The target is a tail terminator, a protein that caps the tail of a bacteriophage. Its binding site combines largely nonpolar strand residues with part of a helix, several loops and both ends of the chain.

Target sequence: MSIVVPADVELFLTKYLRQTLLMNNLTVQVSNKEPGNLRLPLQRPLVVVRDDGGGQQSRLTFAHRVGVNVLAGSKRSDYDANRLARIVYGILTDDDIVEADASPIVAFYREGCVPPTPVLESLDVARRYMTVEYLTVGEF

The binder is an 89-residue minibinder that faces this site with four strands.

Starting sequence: SIREYRMFKEFMKEIRKLLSKHKVKIKFKIQGGNRLFVFISSEDFDQVFKSVKDLLELIKNSKDFQLAALEYNFINPKTLIATLVIEEK

The predicted pose of the binder on its target:
């Protein structure tokens, strides 16, 4: 009997966001790791995806709560961060993500989806944080 | 992959035609080279059960494919989703 391997949601989401943002004429850095030393001012906006996990729902399916940070501009000039964060949230909550090539995403847990809000940042960069939650299928 | 899609292409069409009489949402995913996932969902649970019954009969009569797994989940309190995994014999 084949094992079920939880999907690599961070890998999928970083690829999907990078491609989809580029199709919308937005060139941003997308990563699953935030650099320890940000070089400010940022040359390009940064989107950081973190899979915060969740419960296994069945043998084949898993809940994934995903935290996403968007960094751009400065504390005094936060228009770009706000705009990009709203676009990223739209991309991550659109039904097209279910149909995307190689997508492990089956459905949304809408109650776990929280639109972006400003968060505290010690560095001189604007930061927005959002969450999305998915039902995913493992690799079987 | 395009090869994996071609293997299941006609079967996916057959499934959509078979289940079109039921008020359900159908999604497909192809995984691992030889596995087709079928997700059937509705707020009308009876439609999901009827769809699964019909699909199981189709799989039973298939010369090429067999059932590997069947599960049910709730996406929210009102929506039932069935997950079927179909594989090449």
């Amino acid at each position: 009997m084949s094992i079920v391997v939880p999907a690599d949601v961070e890998l999928f989401l970083t690829k999907y966001l990078r491609q989809t943002l580029l199709m919308n004429n937005l060139t941003v850095q997308v990563s699953n790791k935030e650099p320890g030393n940000l070089r400010l001012p940022l040359q390009r906006p940064l989107v950081v995806v973190r899979d915060d996990g969740g419960g296994q729902q069945s043998r084949l399916t898993f809940a994934h709560r995903v935290g996403v940070n968007v960094l751009a501009g400065s504390k005094r000039s936060d228009y770009d961060a706000n705009r990009l964060a709203r676009i990223v949230y739209g991309i991550l909550t659109d039904d097209d993500i279910v149909e995307a090539d190689a997508s492990p995403i089956v459905a949304f847990y809408r109650e776990g989806c929280v639109p972006p809000t400003p968060v505290l940042e010690s560095l001189d960069v604007a930061r927005r944080y959002m969450t999305v939650e998915y039902l995913t299928v493992g690799e079987f | 992959s395009i090869r994996e899609y071609r293997m299941f292409k006609e079967f996916m069409k057959e499934i959509r035609k078979l289940l079109s009489k039921h008020k359900v949402k159908i999604k497909f995913k192809i995984q691992g080279g030889n596995r087709l996932f079928v997700f059937i969902s509705s707020e009308d649970f009876d439609q999901v059960f009827k769809s699964v019954k019909d699909l199981l009969e189709l799989i039973k009569n298939s010369k090429d494919f067999q059932l590997a797994a069947l599960e049910y989940n709730f996406i929210n309190p009102k929506t039932l989703i069935a997950t079927l995994v179909i594989e090449e014999k």

Every structure and outcome here is computed rather than measured. On the target, the site takes in Met1 and Ser2, the segment from Gln57 to Thr61, much of the stretch from Asp95 to Tyr109, and the C-terminal residues from Leu135 to Phe140. Each design is compared with the baseline, the best design so far, which is initially the starting sequence. Substitutions always refer to the binder.

The first design makes Lys29→Met in strand 1, where the lysine hydrogen-bonds to the target backbone at Val98, Ser103 and Ile105 and rests against Val106. The substitution is predicted to be deleterious. No reliable bound arrangement emerges, so new contacts cannot be assigned. Methionine has similar reach but lacks the ammonium group, which probably matters for engaging backbone carbonyls.

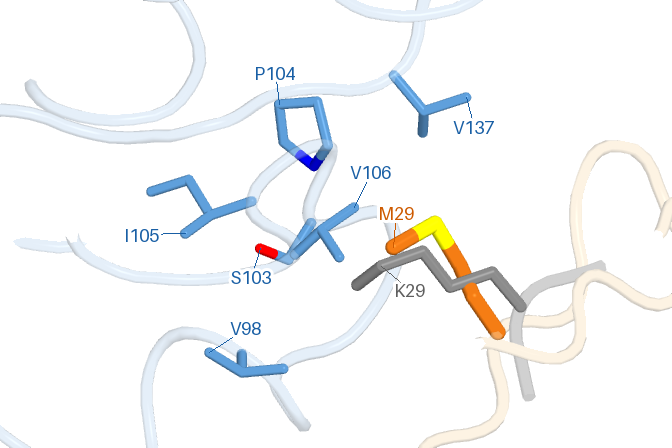
Lys29→Met beside target Val98, Ser103, Ile105 and Val106, with the old side chain gray, the new one orange and target residues blue. Throughout, dashed lines are the polar contacts of just the one model drawn; the text goes by what most predictions agree on, which may be fewer bonds.

Arg35→Glu changes a strand 2 residue that lies against target Phe140 and hydrogen-bonds to its backbone and to Ser2. This design ranks far worse. Its placement on the target is uncertain. Glutamate cannot donate arginine's hydrogen bonds, offers less surface to the aromatic ring, and may be repelled by the target's acidic C-terminal end.

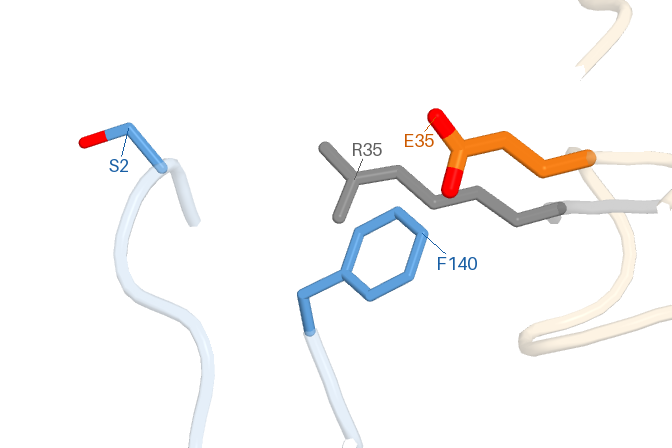
Arg35→Glu with target Ser2 and Phe140.

Lys27→Val and Ile75→Leu come together. In strand 1, Lys27 forms a salt bridge with target Glu99, while in strand 3, Ile75 touches target Ala107. The pair is predicted to be beneficial and becomes the baseline. Val27 now meets target Val98, and Leu75 reaches Tyr109 and Leu135 as well as Ala107. Broader nonpolar contact seems to outweigh losing the salt bridge and binder Gln31's hydrogen bonds to the target's tail, though this design cannot divide the credit.

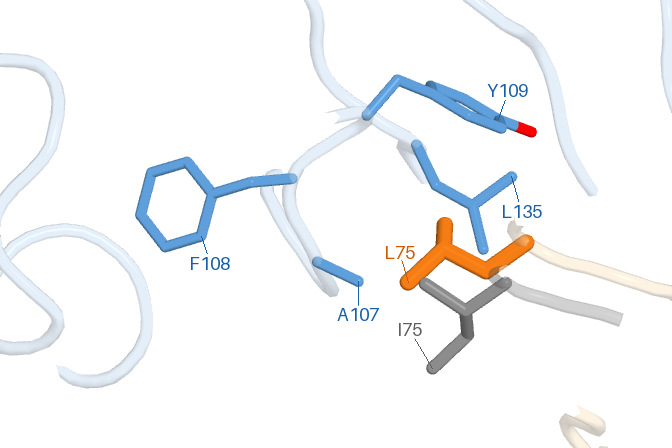
Ile75→Leu among target Ala107, Tyr109 and Leu135.

Gln31→Asn shortens a strand 1 side chain that now only grazes target Val137 through Phe140. The change is predicted to be neutral, and the baseline keeps glutamine. Asn31 is similarly peripheral, which suggests that neither amide contributes much in this setting.

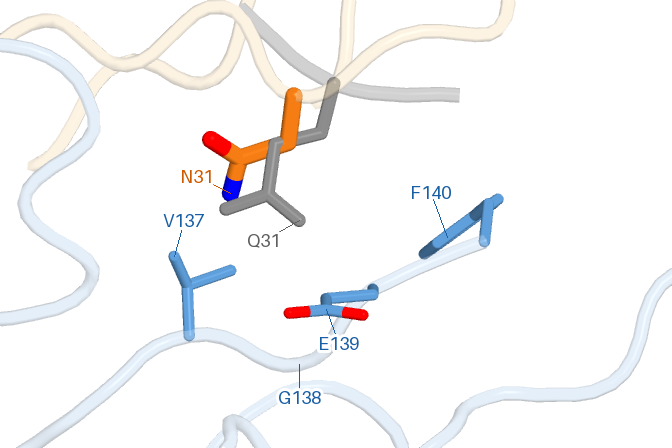
Gln31→Asn alongside target Val137, Gly138, Glu139 and Phe140.

In strand 3, Asn73→Leu replaces a residue that leans on target Gln57 and hydrogen-bonds to its backbone. The design is predicted to bind better, and Leu73 is carried forward. The leucine makes only glancing contact with target Gln57, Thr61 and Leu135, so the contacts do not readily explain the gain. A nonpolar side chain may simply cost less to shield from water here.

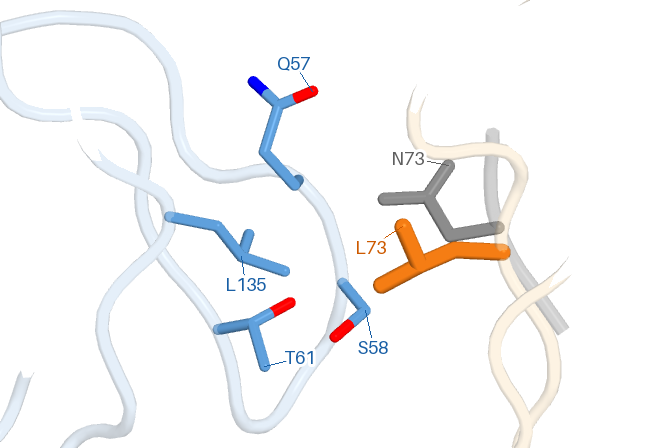
Asn73→Leu near target Gln57, Thr61 and Leu135.

Lys29→Tyr puts a ring in place of the lysine, which still bonds to the target backbone at Val98, Ser103 and Ile105 and now touches Val137. It is predicted to be severely damaging. Tyr29 contacts target Ala102 and Val137 but makes none of those bonds, and binder Gln31's renewed bonds to the target's tail do not compensate. The rigid ring probably cannot put a donor where lysine does.

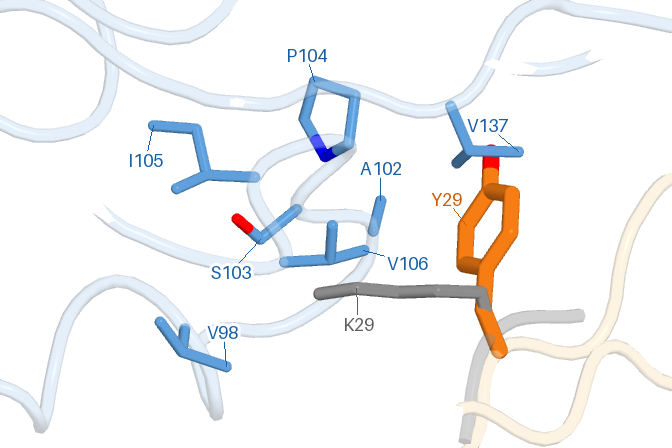
Lys29→Tyr with target Val98, Ala102, Ser103, Ile105 and Val137.

The next design combines Leu73→Gln and Leu75→Ile. Leu73 sits loosely near target Gln57, Thr61 and Leu135, and Leu75 covers Ala107, Tyr109 and Leu135. Together the substitutions rank worse. Gln73 hydrogen-bonds to target Thr61 and touches Leu135, while Ile75 retains only Tyr109. The new polar contact apparently fails to offset the reduced packing, although either substitution could contribute to the loss.

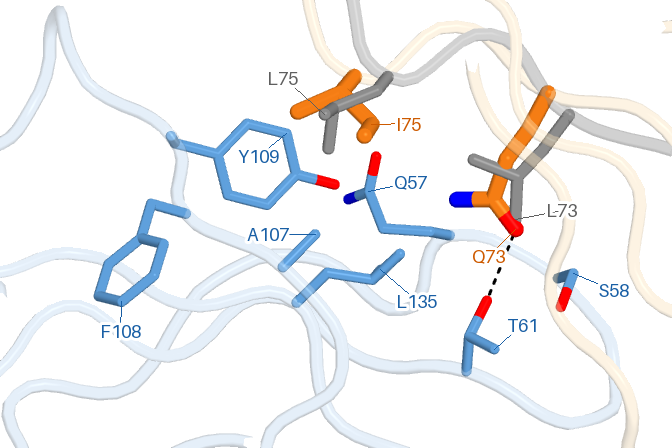
Leu73→Gln and Leu75→Ile facing target Gln57, Thr61, Ala107, Tyr109 and Leu135.

Leu75→Ile alone alters the same contact with target Ala107, Tyr109 and Leu135, leaving Leu73 in place. This design is predicted to bind worse. Isoleucine again keeps only Tyr109, and binder Lys29 loses its contact with target Val137. Since the two side chains are isomers, shape is the likely cause: leucine branches farther from the backbone and seems to spread better across this patch.

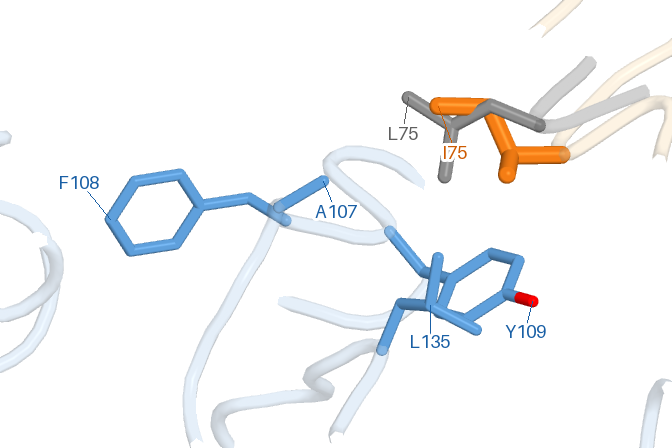
Leu75→Ile opposite target Ala107, Tyr109 and Leu135.

Leu75→Trp is paired with Ile81→Val in strand 4. Leu75 spans target Ala107, Tyr109 and Leu135, whereas Ile81 just brushes Leu135. The combination is predicted to be deleterious. Trp75 contacts target Gln57, Ala63, Phe108, Tyr109, Tyr134 and Leu135 and hydrogen-bonds to the Phe108 backbone, while Val81 remains marginal. These wider contacts do not explain the result. The bulky indole may disturb how the binder sits, but its effect is not isolated.

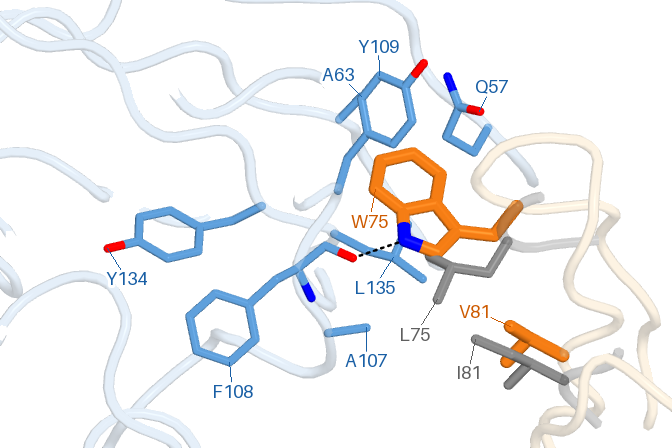
Leu75→Trp and Ile81→Val with target Gln57, Ala63, Phe108, Tyr109, Tyr134 and Leu135.

Val27→Trp and Lys29→Phe place aromatic residues along strand 1, where Val27 touches target Val98 and Lys29 bonds to the backbone of Val98, Ser103 and Ile105. The design ranks far below the baseline. Trp27 lies against target Val98 and Val106 and bonds to the Val106 backbone, and Phe29 meets Ala102, Ser103 and Val137. Losing the lysine's hydrogen bonds is a likely cause, in line with the earlier substitutions there, though Trp27 may share the blame.

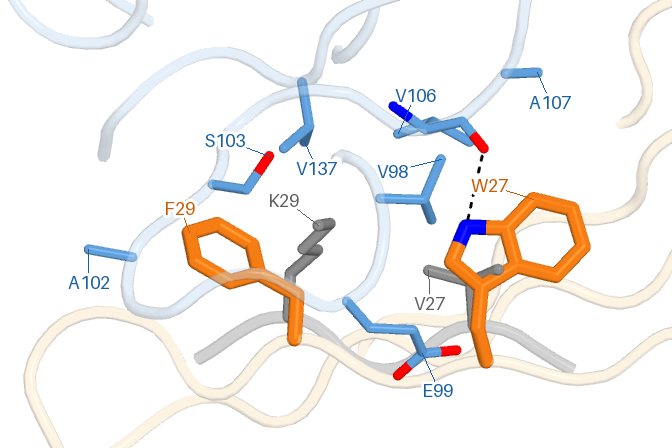
Val27→Trp and Lys29→Phe beside target Val98, Ala102, Ser103, Val106 and Val137.

Phe39→Arg replaces a strand 2 ring seated on target Val106 and Val137. Binding is predicted to be much worse. The modelled complex is too uncertain to read contacts from. Placing a charged group against these valines probably sacrifices hydrophobic packing and strips water from the arginine without supplying a polar partner.

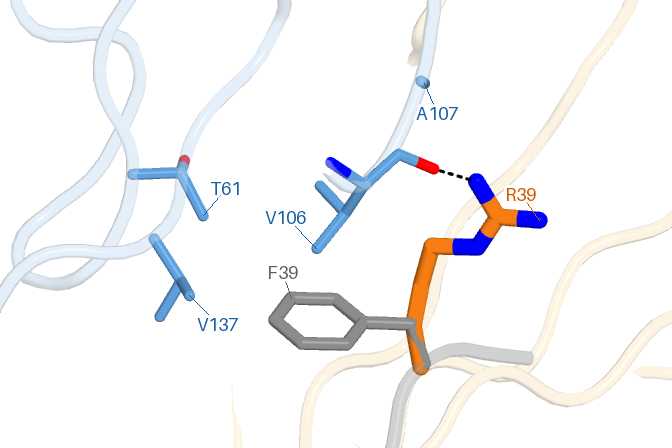
Phe39→Arg near target Thr61, Val106 and Val137.

On the same strand, Phe37→Asn replaces a ring that contacts target Leu60, Val137 and Phe140. The substitution is predicted to be advantageous and joins the baseline. Asn37 touches only target Phe140, while binder Gln31 regains its hydrogen bond to the Gly138 backbone. A smaller side chain may leave the target's tail more room to settle against the binder.

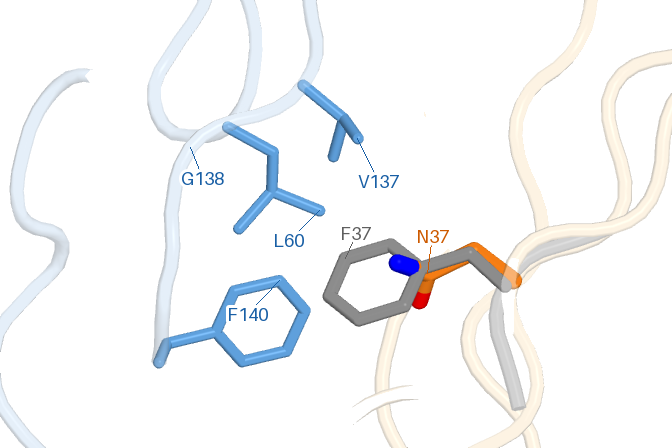
Phe37→Asn among target Leu60, Val137, Gly138 and Phe140.

Glu71→Ile changes a strand 3 residue that hydrogen-bonds to target Ser58 and rests on Leu60. It ranks worse, so glutamate stays. Ile71 preserves the Leu60 contact but cannot bond to the serine, suggesting that the polar tip is useful at this position.

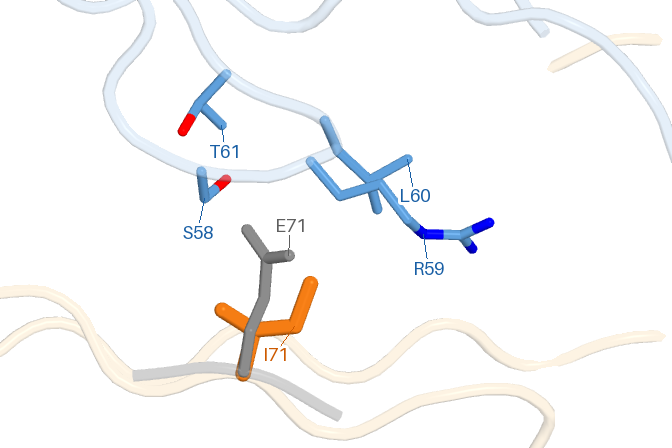
Glu71→Ile next to target Ser58, Arg59 and Leu60.

Asn37→Val exchanges the amide lying against target Phe140 for a nonpolar group of similar size. This is predicted to be beneficial, and Val37 enters the baseline. Phe140 remains its partner, so the gain probably reflects chemistry. Valine stays compact, unlike the original phenylalanine, and offers the target's ring a more hydrophobic surface than asparagine does.

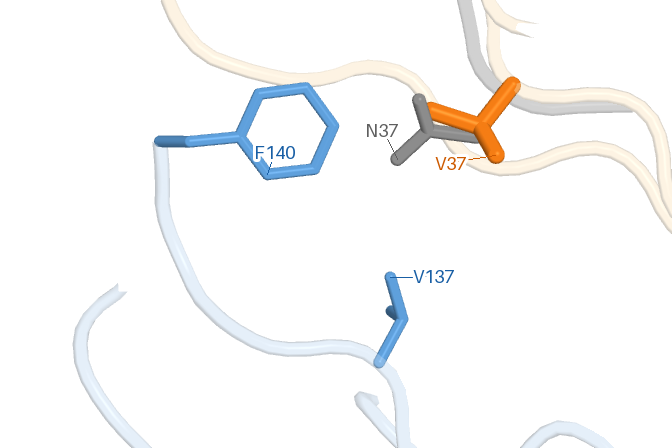
Asn37→Val with target Val137 and Phe140.

Lys29→His replaces the lysine that bonds to the target backbone at Val98, Ser103 and Ile105 and touches Val137. The design is predicted to bind worse. His29 keeps the bonds to Ser103 and Ile105 and contacts target Pro104, Val106 and Val137, but loses the bond to Val98. Shorter and mostly uncharged, histidine appears to be only a partial substitute.

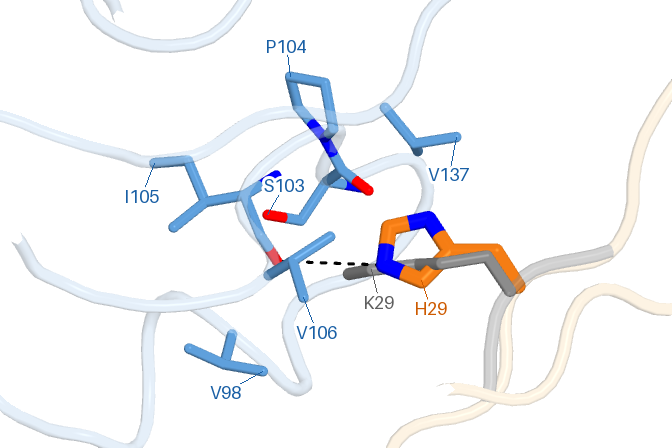
Lys29→His beside target Val98, Ser103, Pro104, Ile105, Val106 and Val137.

Arg35→Trp is combined with Glu71→Gln. In this baseline Arg35 simply lies against target Phe140, and Glu71 bonds to Ser58 and touches Leu60. The pair is predicted to be tolerated, ranking about the same, and is not carried forward. Trp35 contacts target Phe140 and Met1, while Gln71 keeps the Ser58 bond without the Leu60 contact. Neither charge seems essential, although opposing effects could be cancelling.

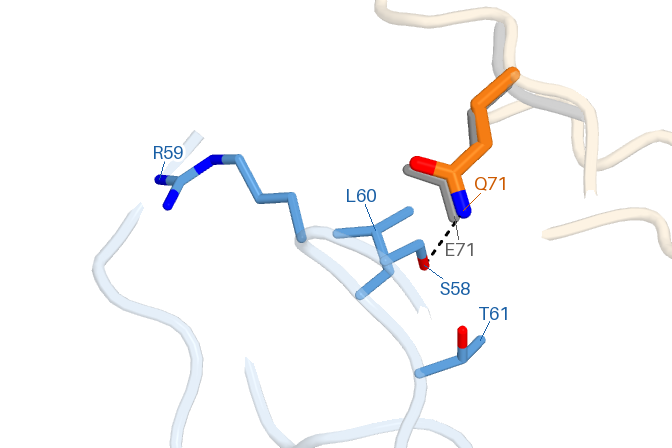
Glu71→Gln alongside target Ser58, Arg59 and Leu60.

The best design overall is the baseline established by Asn37→Val. Relative to the start it carries Lys27→Val, Phe37→Val, Asn73→Leu and Ile75→Leu. It ranks far better than the start, and its interface is predicted with confidence.

Final sequence: SIREYRMFKEFMKEIRKLLSKHKVKIVFKIQGGNRLVVFISSEDFDQVFKSVKDLLELIKNSKDFQLAALEYLFLNPKTLIATLVIEEK

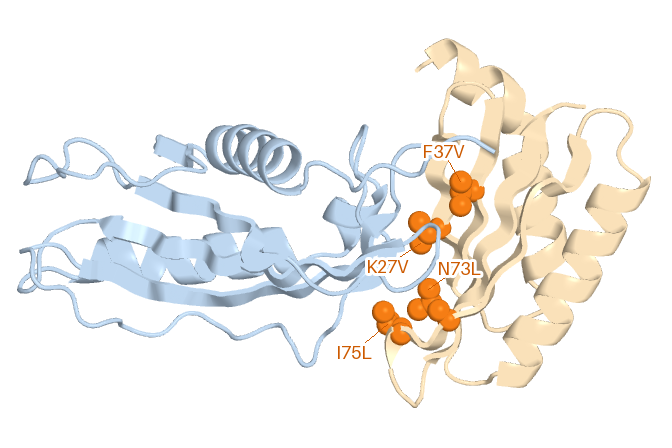
The whole final complex, with the target pale blue, the binder pale orange and side chains that differ from the start as orange spheres.

Against this target, the predictions favor a binder that combines precisely placed polar groups with well-fitted nonpolar side chains. Binder Lys29 supplies a long, charged donor to the target backbone at Val98, Ser103 and Ile105, and Phe39 covers target Val106 and Val137. Leucine is the preferred shape at binder position 75, spanning target Ala107, Tyr109 and Leu135. Compact valine suits position 37 beside target Phe140, and leucine suits position 73, where it ends up against target Thr61. Val27 fits against target Val98, though its own contribution is not isolated. Binder position 35 appears to need a large side chain against target Phe140, and position 71 a hydrogen-bond partner for target Ser58.

The predictions disfavor replacing Lys29, especially with tyrosine or phenylalanine, and they strongly disfavor glutamate at binder position 35 and arginine at 39. Isoleucine at 71 or 75 and a bulky ring at 37 are also best avoided. Extra contacts alone are a poor guide here, since a smaller side chain with suitable chemistry can rank better than one that touches more of the target.